User: The target is CcmA, a bacterial cell shape protein.

Target sequence: MDISKTKAVIGEGAHFSGTISNAKSIEINGTVEADLEAEKVSIGPEGEFRGAIKSDLVVISGHYHGEMHAHSVWATETAQIAGEVHYQSLQMDRGAALNCRVVHNWTEDTGNSVAEPEDEDAASDDAETGDEAS

Starting nanobody: QVQLVESGGGLVQPGGSLRLSCAASGSDDNFVLMGWYRQAPGEQRESVASMLMTYKETYADSVKGRFTISRDNAKNTVALQMNSLKPEDTAVYYCHARDIRRGRSYNYWGQGTQVTVSS

Here is the predicted structure of the unmutated complex.
């Protein structure tokens, strides 16, 4: 087992405050106030996390408040999320409560050189140009 | 290489019980989801029970109240306790694990273990 990147568990009823970095995965079932960097983060139904998260994957079934940056976020039906979530992939199950800003981190210029829609304006004129309100 | 190996299948009378176990080898990472599927002859493979890394359990309606899924993190195993078995539960049961890395989903399957419920 690679000790430099290990699994961590904050158990139900435990309280932790501090900074956690360079973890492979961390399981939050207690109350945590921290800046957290890990490859995978799970927040269980009884888990409460306040603070910043930087991660590859976050799966949330409990409470989160703060600024989250992750490639993938899975908010399950019991999730309650406040603050701000930056993601590239978001799965939101029915029942999840997101009272937060959600920011999709597109490749910064989504203008790949394929400009199909710009040249297809003639075909899209009957496609409800009411958006344009002009 | 991730490998999933099931055990605990067999022949049992209606009303009986079996416990399936699945051991994962070749990975010391947490799987996002572990669970069980089953497939009877001529049927599509169907989900039976699953458990997310947040411990959320999901069961098919046909097994609720009779089956219980559990995980053992220290041994990297998932188990399915099957009680009050019915002939309709006869199937090959497959262990399933899902991982997500950099937005990509990886799914792993065991070879299956036969469960037969008959008089």
């Amino acid at each position: 087992m690679d000790i430099s990147k290990t699994k961590a568990v904050i158990g139900e009823g435990a309280h932790f405050s501090g900074t956690i970095s360079n973890a492979k995965s961390i399981e939050i079932n207690g109350t945590v106030e921290a800046d957290l960097e890990a490859e995978k983060v799970s927040i269980g139904p009884e888990g409460e996390f306040r603070g910043a998260i930087k991660s590859d994957l976050v799966v949330i079934s409990g409470h989160y408040h703060g600024e989250m940056h992750a490639h993938s976020v899975w908010a399950t039906e019991t999730a309650q999320i406040a603050g701000e979530v930056h993601y590239q992939s978001l799965q939101m199950d029915r029942g999840a409560a997101l009272n937060c800003r959600v920011v999709h981190n597109w490749t910064e210029d989504t203008g790949n050189s394929v400009a199909e829609p710009e040249d297809e304006d003639a075909a899209s004129d009957d496609a409800e140009t009411g958006d344009e309100a002009s | 290489q991730v490998q999933l190996v099931e055990s605990g299948g067999g022949l049992v009378q209606p009303g009986g019980s079996l416990r399936l176990s699945c051991a994962a080898s070749g990975s010391d990472d947490n799987f996002v989801l572990m669970g069980w599927y089953r497939q009877a002859p001529g049927e599509q493979r169907e989900s039976v029970a699953s458990m997310l890394m947040t411990y959320k359990e999901t069961y098919a309606d046909s097994v609720k109240g009779r089956f219980t899924i559990s995980r053992d993190n220290a041994k990297n195993t998932v188990a399915l306790q099957m009680n009050s078995l019915k002939p309709e539960d006869t199937a090959v049961y497959y262990c399933h694990a899902r991982d997500i890395r950099r937005g990509r989903s990886y799914n792993y399957w065991g070879q299956g273990t036969q469960v037969t419920v008959s008089s």

Every structure and effect here is predicted, and none comes from measurement.

Numbering each chain sequentially, what does the binder change D29S do?

Reply: D29 in CDR1 forms a salt bridge with target K40. The design is predicted to bind worse. The binder shifts, and S29 only grazes target K24 and K40, so in this setting nothing seems to replace the lost charge pair.

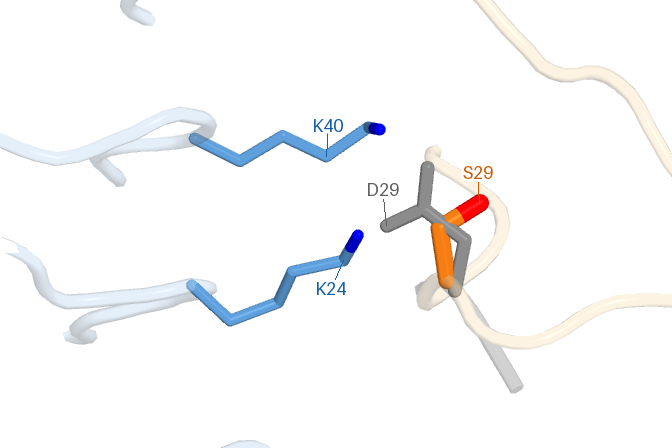
D29S near target K24 and K40, with the old binder overlaid on the new pose (old side chain gray, new orange, target residues blue). The close-ups each come from a single predicted structure, whose polar contacts are dashed; the text counts only contacts that most of the models share.

User: What about M53F, T54S and R101I?

Reply: In CDR2, M53 rests on target S42 and V59, while T54 touches S42, I43 and V59 and hydrogen-bonds to S61. R101 in CDR3 skims target D56. Predicted binding is better, and this becomes the parent sequence. In a shifted pose, F53 also reaches target K40, S54 hydrogen-bonds to target E27, and I101 stays peripheral. The ring and the new bond may both help, but neither is isolated.

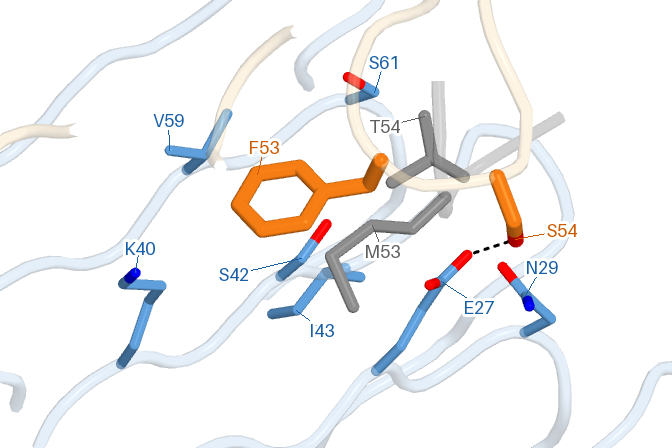
M53F and T54S among target E27, K40, S42, V59 and S61.

User: And Y55T, D99E and Y106K?

Reply: Y55 lies against target E27, G44 and P45 and hydrogen-bonds to S42 and S61. D99 pairs with target K40, and Y106 touches target E128. This design is predicted to bind far worse. T55 and E99 keep only faint contact and K106 has nothing steady, so any of these losses could contribute.

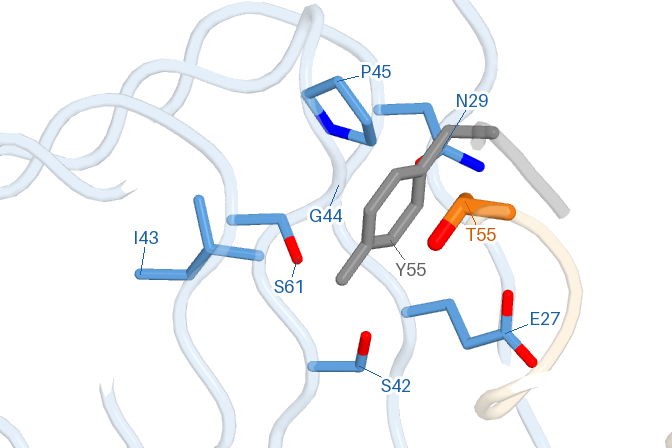
Y55T beside target E27, S42, G44, P45 and S61.

User: How do S54T, I100L and Y108F fare?

Reply: S54 bonds to target E27, I100 sits on target L57, and Y108 has no stable partner. Together they are predicted to bind worse. T54 keeps target E27, L100 adds target W74, and F108 stays free, so the contacts do not explain the decline.

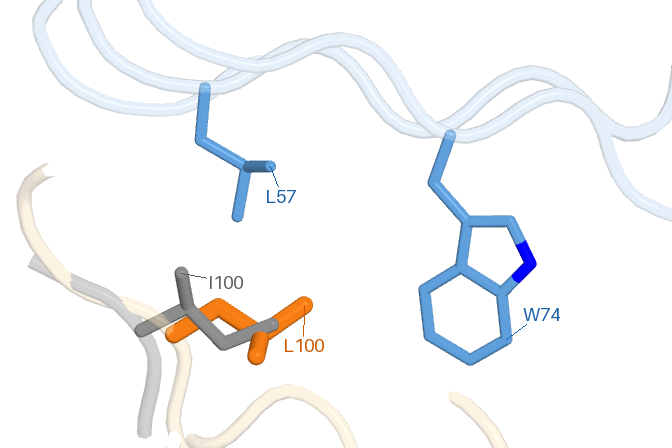
I100L with target L57 and W74.

User: What happens with D28E, D29I and S54T?

Reply: D28 touches target I3 and makes a backbone hydrogen bond with K7, D29 now leans on target K24, and S54 bonds to target E27. The prediction is far worse binding. E28 and I29 largely disengage, T54 returns to the patch around target S61, and binder I100 leaves target L57. Weaker CDR1 anchoring and the lost E27 bond are both plausible causes.

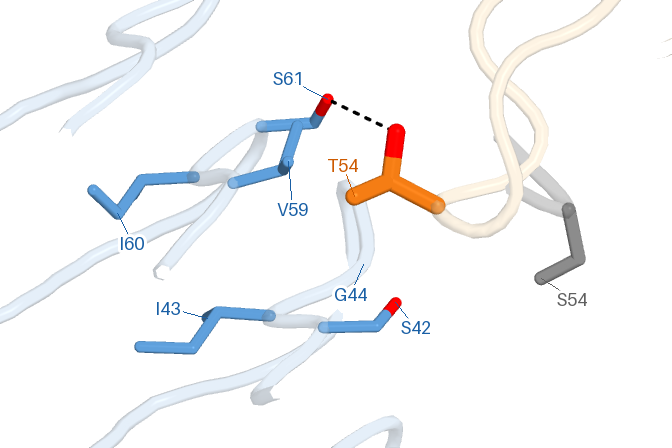
S54T near target S42, I43, V59 and S61, with the old binder overlaid on the new pose.

User: What about S54I with N107H?

Reply: S54 has its bond to target E27, and N107 brushes target T129 and G130. The pair is predicted to bind far worse. The pose moves, with I54 against target V9 and E27 and H107 just reaching target A122. Replacing a hydroxyl with hydrocarbon beside a carboxylate is probably costly, though the changes are not separated.

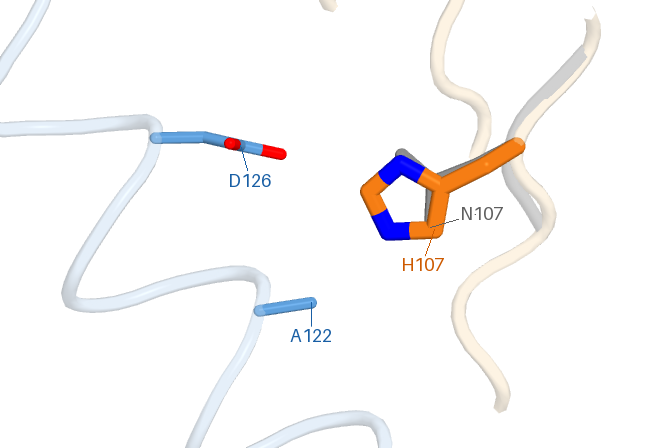
N107H near target A122 and D126, with the old binder overlaid on the new pose.

User: And D99Y with I100V?

Reply: D99 makes a salt bridge with target K40, and I100 covers target L57. Binding is predicted to be far worse. No reliable placement emerges, so the new contacts are unknown. Tyrosine removes the charge and valine shortens the hydrophobic reach, and either may matter.

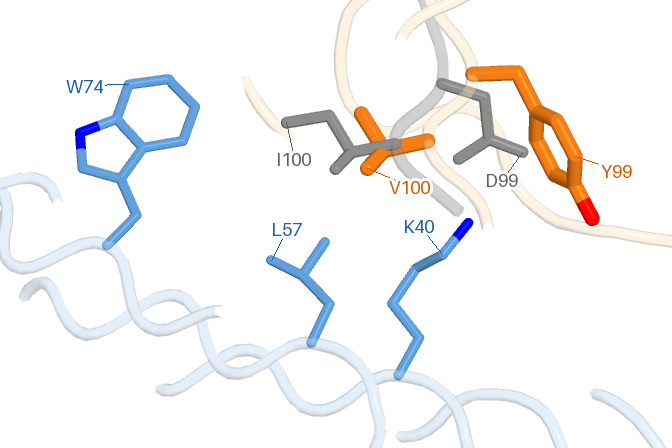
D99Y and I100V overlaid on the earlier pose, with target K40, L57 and W74.

User: What do N30Q and Y108Q do?

Reply: N30 touches target K7, hydrogen-bonds to S25 and has a backbone bond with K40, while Y108 has no lasting contact. The design is predicted to bind about as well, and the parent sequence stays. Q30 retains only the backbone bond, Q108 is free, and binder R102 gains target H71. The asparagine's side-chain bond therefore looks dispensable.

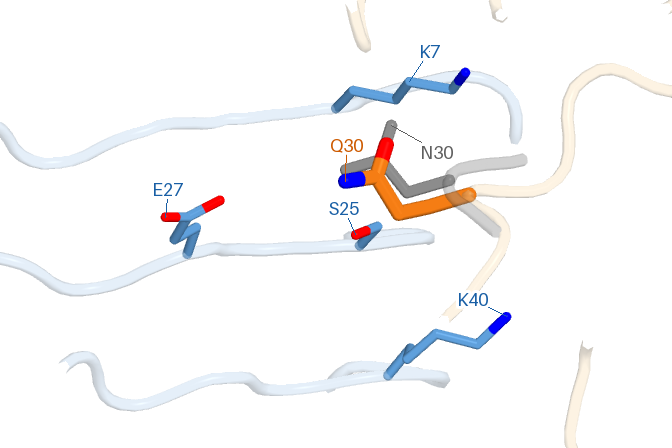
N30Q with target K7, S25, E27 and K40.

User: What about N30V alone?

Reply: N30 again starts against target K7, S25 and K40. With valine the design is predicted to bind better, and it becomes the parent sequence. V30 keeps the K7 contact and the backbone bond, and a shift brings binder I100 onto target W74. A compact nonpolar group may suit the hydrocarbon stem of the target's lysine better than either amide.

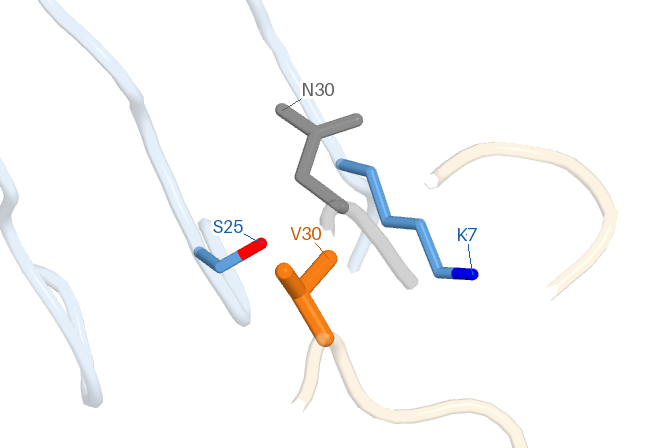
N30V beside target K7 and S25.

User: How about Y55F, I100F and I101P?

Reply: Y55 hydrogen-bonds to target S42 and S61, I100 contacts target L57 and W74, and I101 grazes target D56. This combination is predicted to bind worse. F55 stays on much the same patch without the hydrogen bonds, F100 loses close packing, and P101 remains marginal. Binder G103 also loses its backbone bond to target S72. The missing hydroxyl or a distorted CDR3 could be responsible.

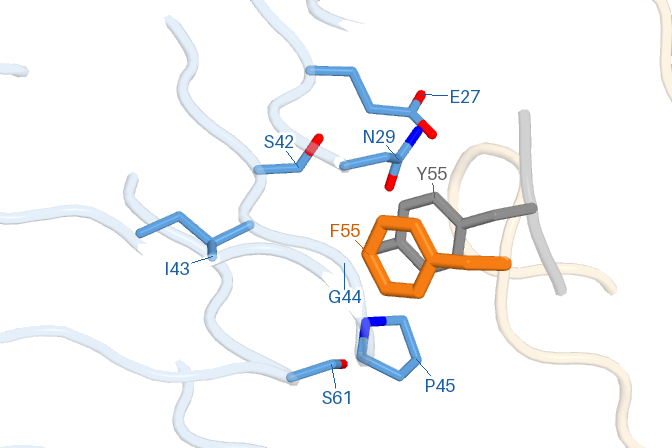
Y55F against target S42, I43, G44, P45 and S61.

User: And F53L with G103L?

Reply: F53 spans target K40, S42 and V59, and G103 makes backbone bonds with target H71 and S72. Predicted binding is worse. L53 keeps only V59, and L103 trades those bonds for contact with target H71 and Q88. Binder I100 also leaves target L57 and W74. Reduced coverage at 53 and added bulk at 103 may each unsettle the fit.

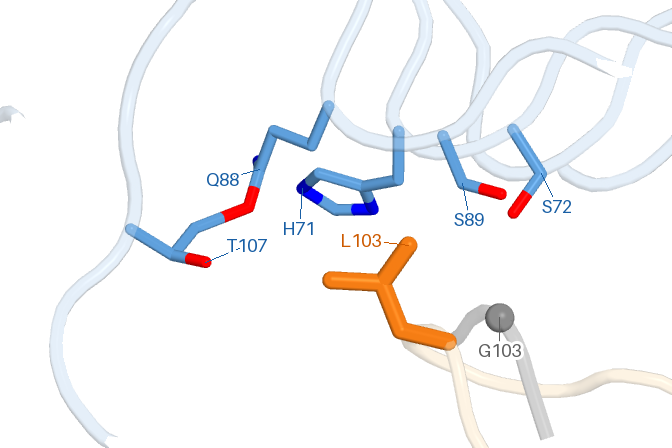
G103L with target H71, S72 and Q88.

User: What does Y55K do?

Reply: Y55 covers target E27, G44 and P45 while bonding to S42 and S61. The lysine design is predicted to bind far worse. K55 hardly reaches target E27 and N29, and binder S54 loses its E27 bond as the pose moves. Even with an acid nearby, a flexible positive chain apparently cannot replace a flat ring and its hydroxyl.

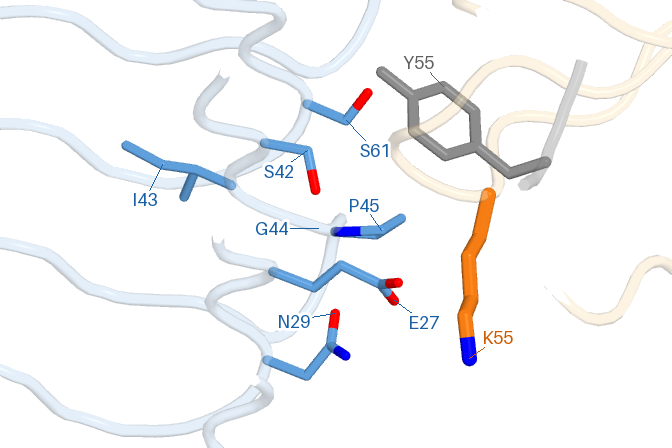
Y55K near target E27, N29, S42, P45 and S61.

User: What about D29T and R98F?

Reply: D29 touches target K24 and pairs with K40, while R98 has no steady target contact. The design is predicted to bind better and becomes the parent sequence. T29 hydrogen-bonds to target K40 in a shifted pose, so a charge at 29 appears unnecessary here. F98 stays off the target but might influence the shape of CDR3, and the credit cannot be divided.

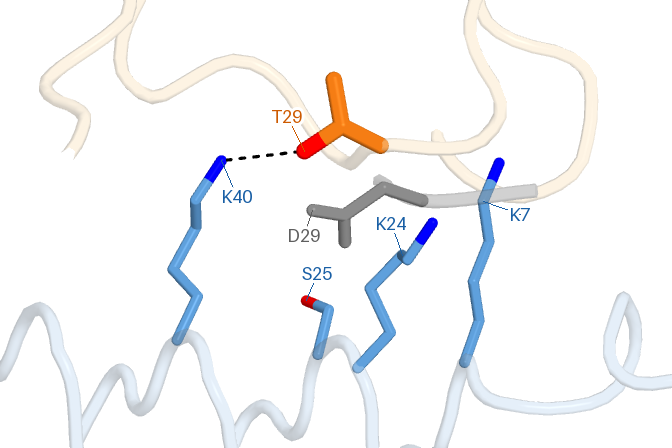
D29T with target K7, K24, S25 and K40.

User: And S54Y?

Reply: S54 still hydrogen-bonds to target E27. Far worse binding is predicted. Y54 presses against E27 without the bond, and binder F53 slips off target K40. Given the threonine and isoleucine designs too, this position seems to need a very small hydrogen-bonding side chain.

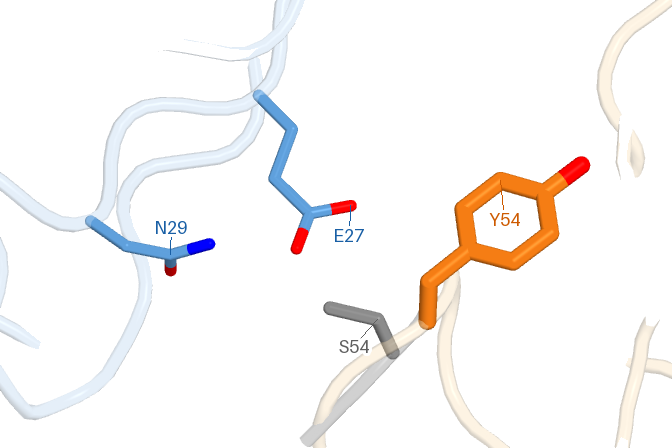
S54Y beside target E27 and N29.

User: How do D28Y, H96N and I101H turn out?

Reply: D28 lightly touches target S4, K7 and K24, H96 has no stable target partner, and I101 skims target D56. The design is predicted to bind far worse. The pose shifts, but Y28 and H101 remain marginal and N96 stays unengaged, so the contacts offer no clear explanation.

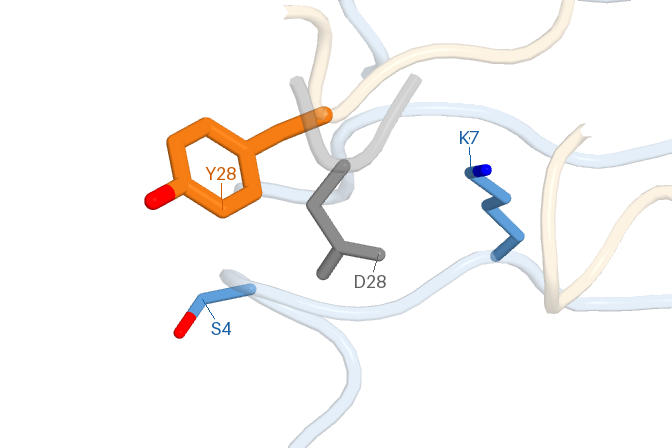
D28Y near target S4 and K7.

User: What does L52F do?

Reply: L52 rests on target W74. Predicted binding is about the same, so leucine stays. F52 adds target V59 and T76, and binder I100 regains W74 while binder V32 loses it. The larger ring may mostly redistribute the packing.

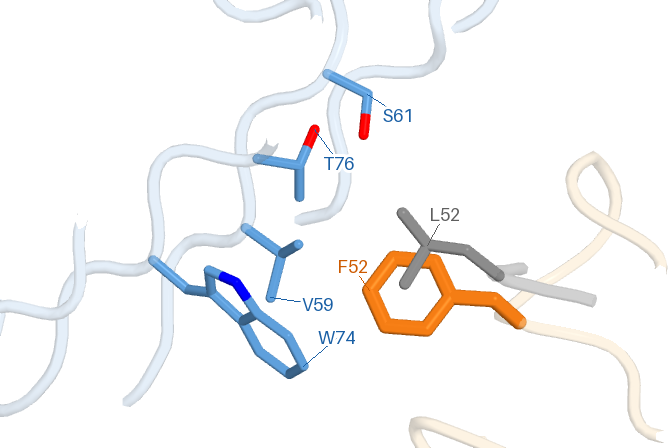
L52F with target V59, S61, W74 and T76.

User: And T29S with S105E?

Reply: T29 hydrogen-bonds to target K40, and S105 has no lasting contact. This design is predicted to bind much like the parent sequence, which is kept. S29 preserves the bond and E105 stays free. Serine lacks that bond in the starting background, which suggests its value depends on the surrounding sequence.

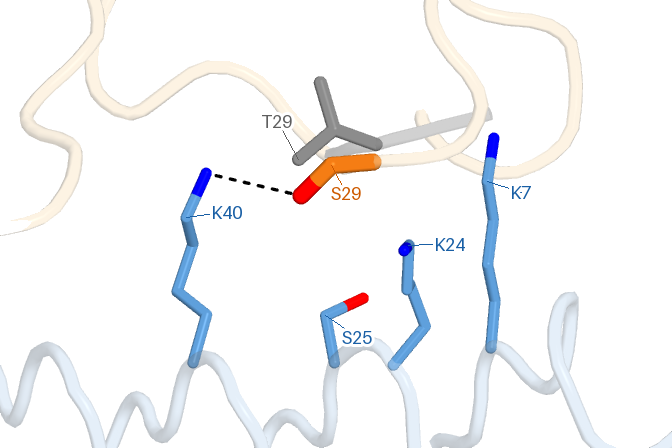
T29S with target K7, K24, S25 and K40.

User: What about N107S?

Reply: N107 only brushes target E132. Predicted binding is essentially unchanged, and the parent sequence stays. S107 grazes target E128 instead, so this loose contact with the target's tail probably contributes little.

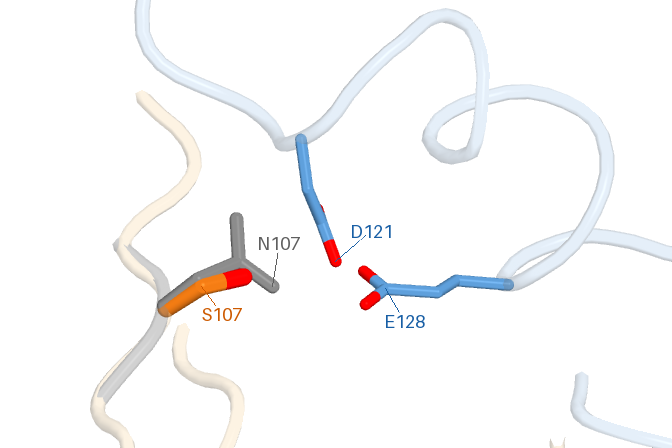
N107S near target D121 and E128, with the old binder overlaid on the new pose.

User: Which design is best overall, and what does this target want?

Reply: The best carries D29T, N30V, M53F, T54S, R98F and R101I. It is predicted to bind far better than the start, with a confidently modelled interface.

Its sequence is: QVQLVESGGGLVQPGGSLRLSCAASGSDTVFVLMGWYRQAPGEQRESVASMLFSYKETYADSVKGRFTISRDNAKNTVALQMNSLKPEDTAVYYCHAFDIIRGRSYNYWGQGTQVTVSS

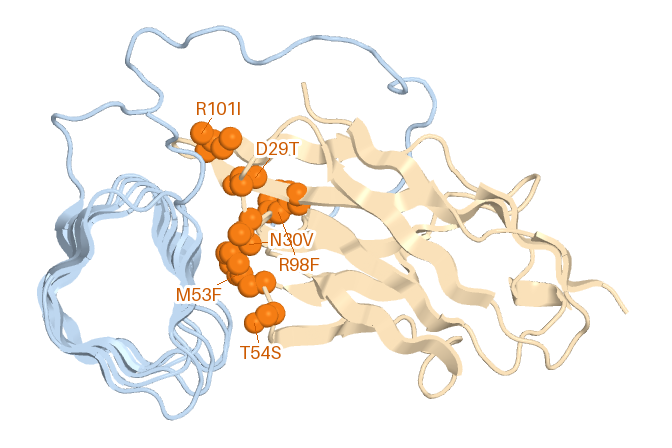
The whole final complex, with the target pale blue, the binder pale orange and the side chains that differ from the start as orange spheres.

In CDR2, the predictions favor an aromatic ring at 53 across target K40, S42 and V59, a small serine at 54 bonding to target E27, and tyrosine at 55 bonding to target S42 and S61. In CDR1, they favor compact valine at 30 against target K7, with a small hydroxyl side chain at 29 reaching target K40.

The favored CDR3 keeps aspartate at 99 for target K40, isoleucine at 100 on target L57, and glycine at 103 for backbone bonds with target H71 and S72, although that evidence comes from combined changes. Binder V32 and L52 cover target W74, and binder K56 pairs with target E77.

The predictions argue most directly against bulk at binder position 54 and against giving up the tyrosine at 55. Added contacts alone do not reliably improve predicted binding.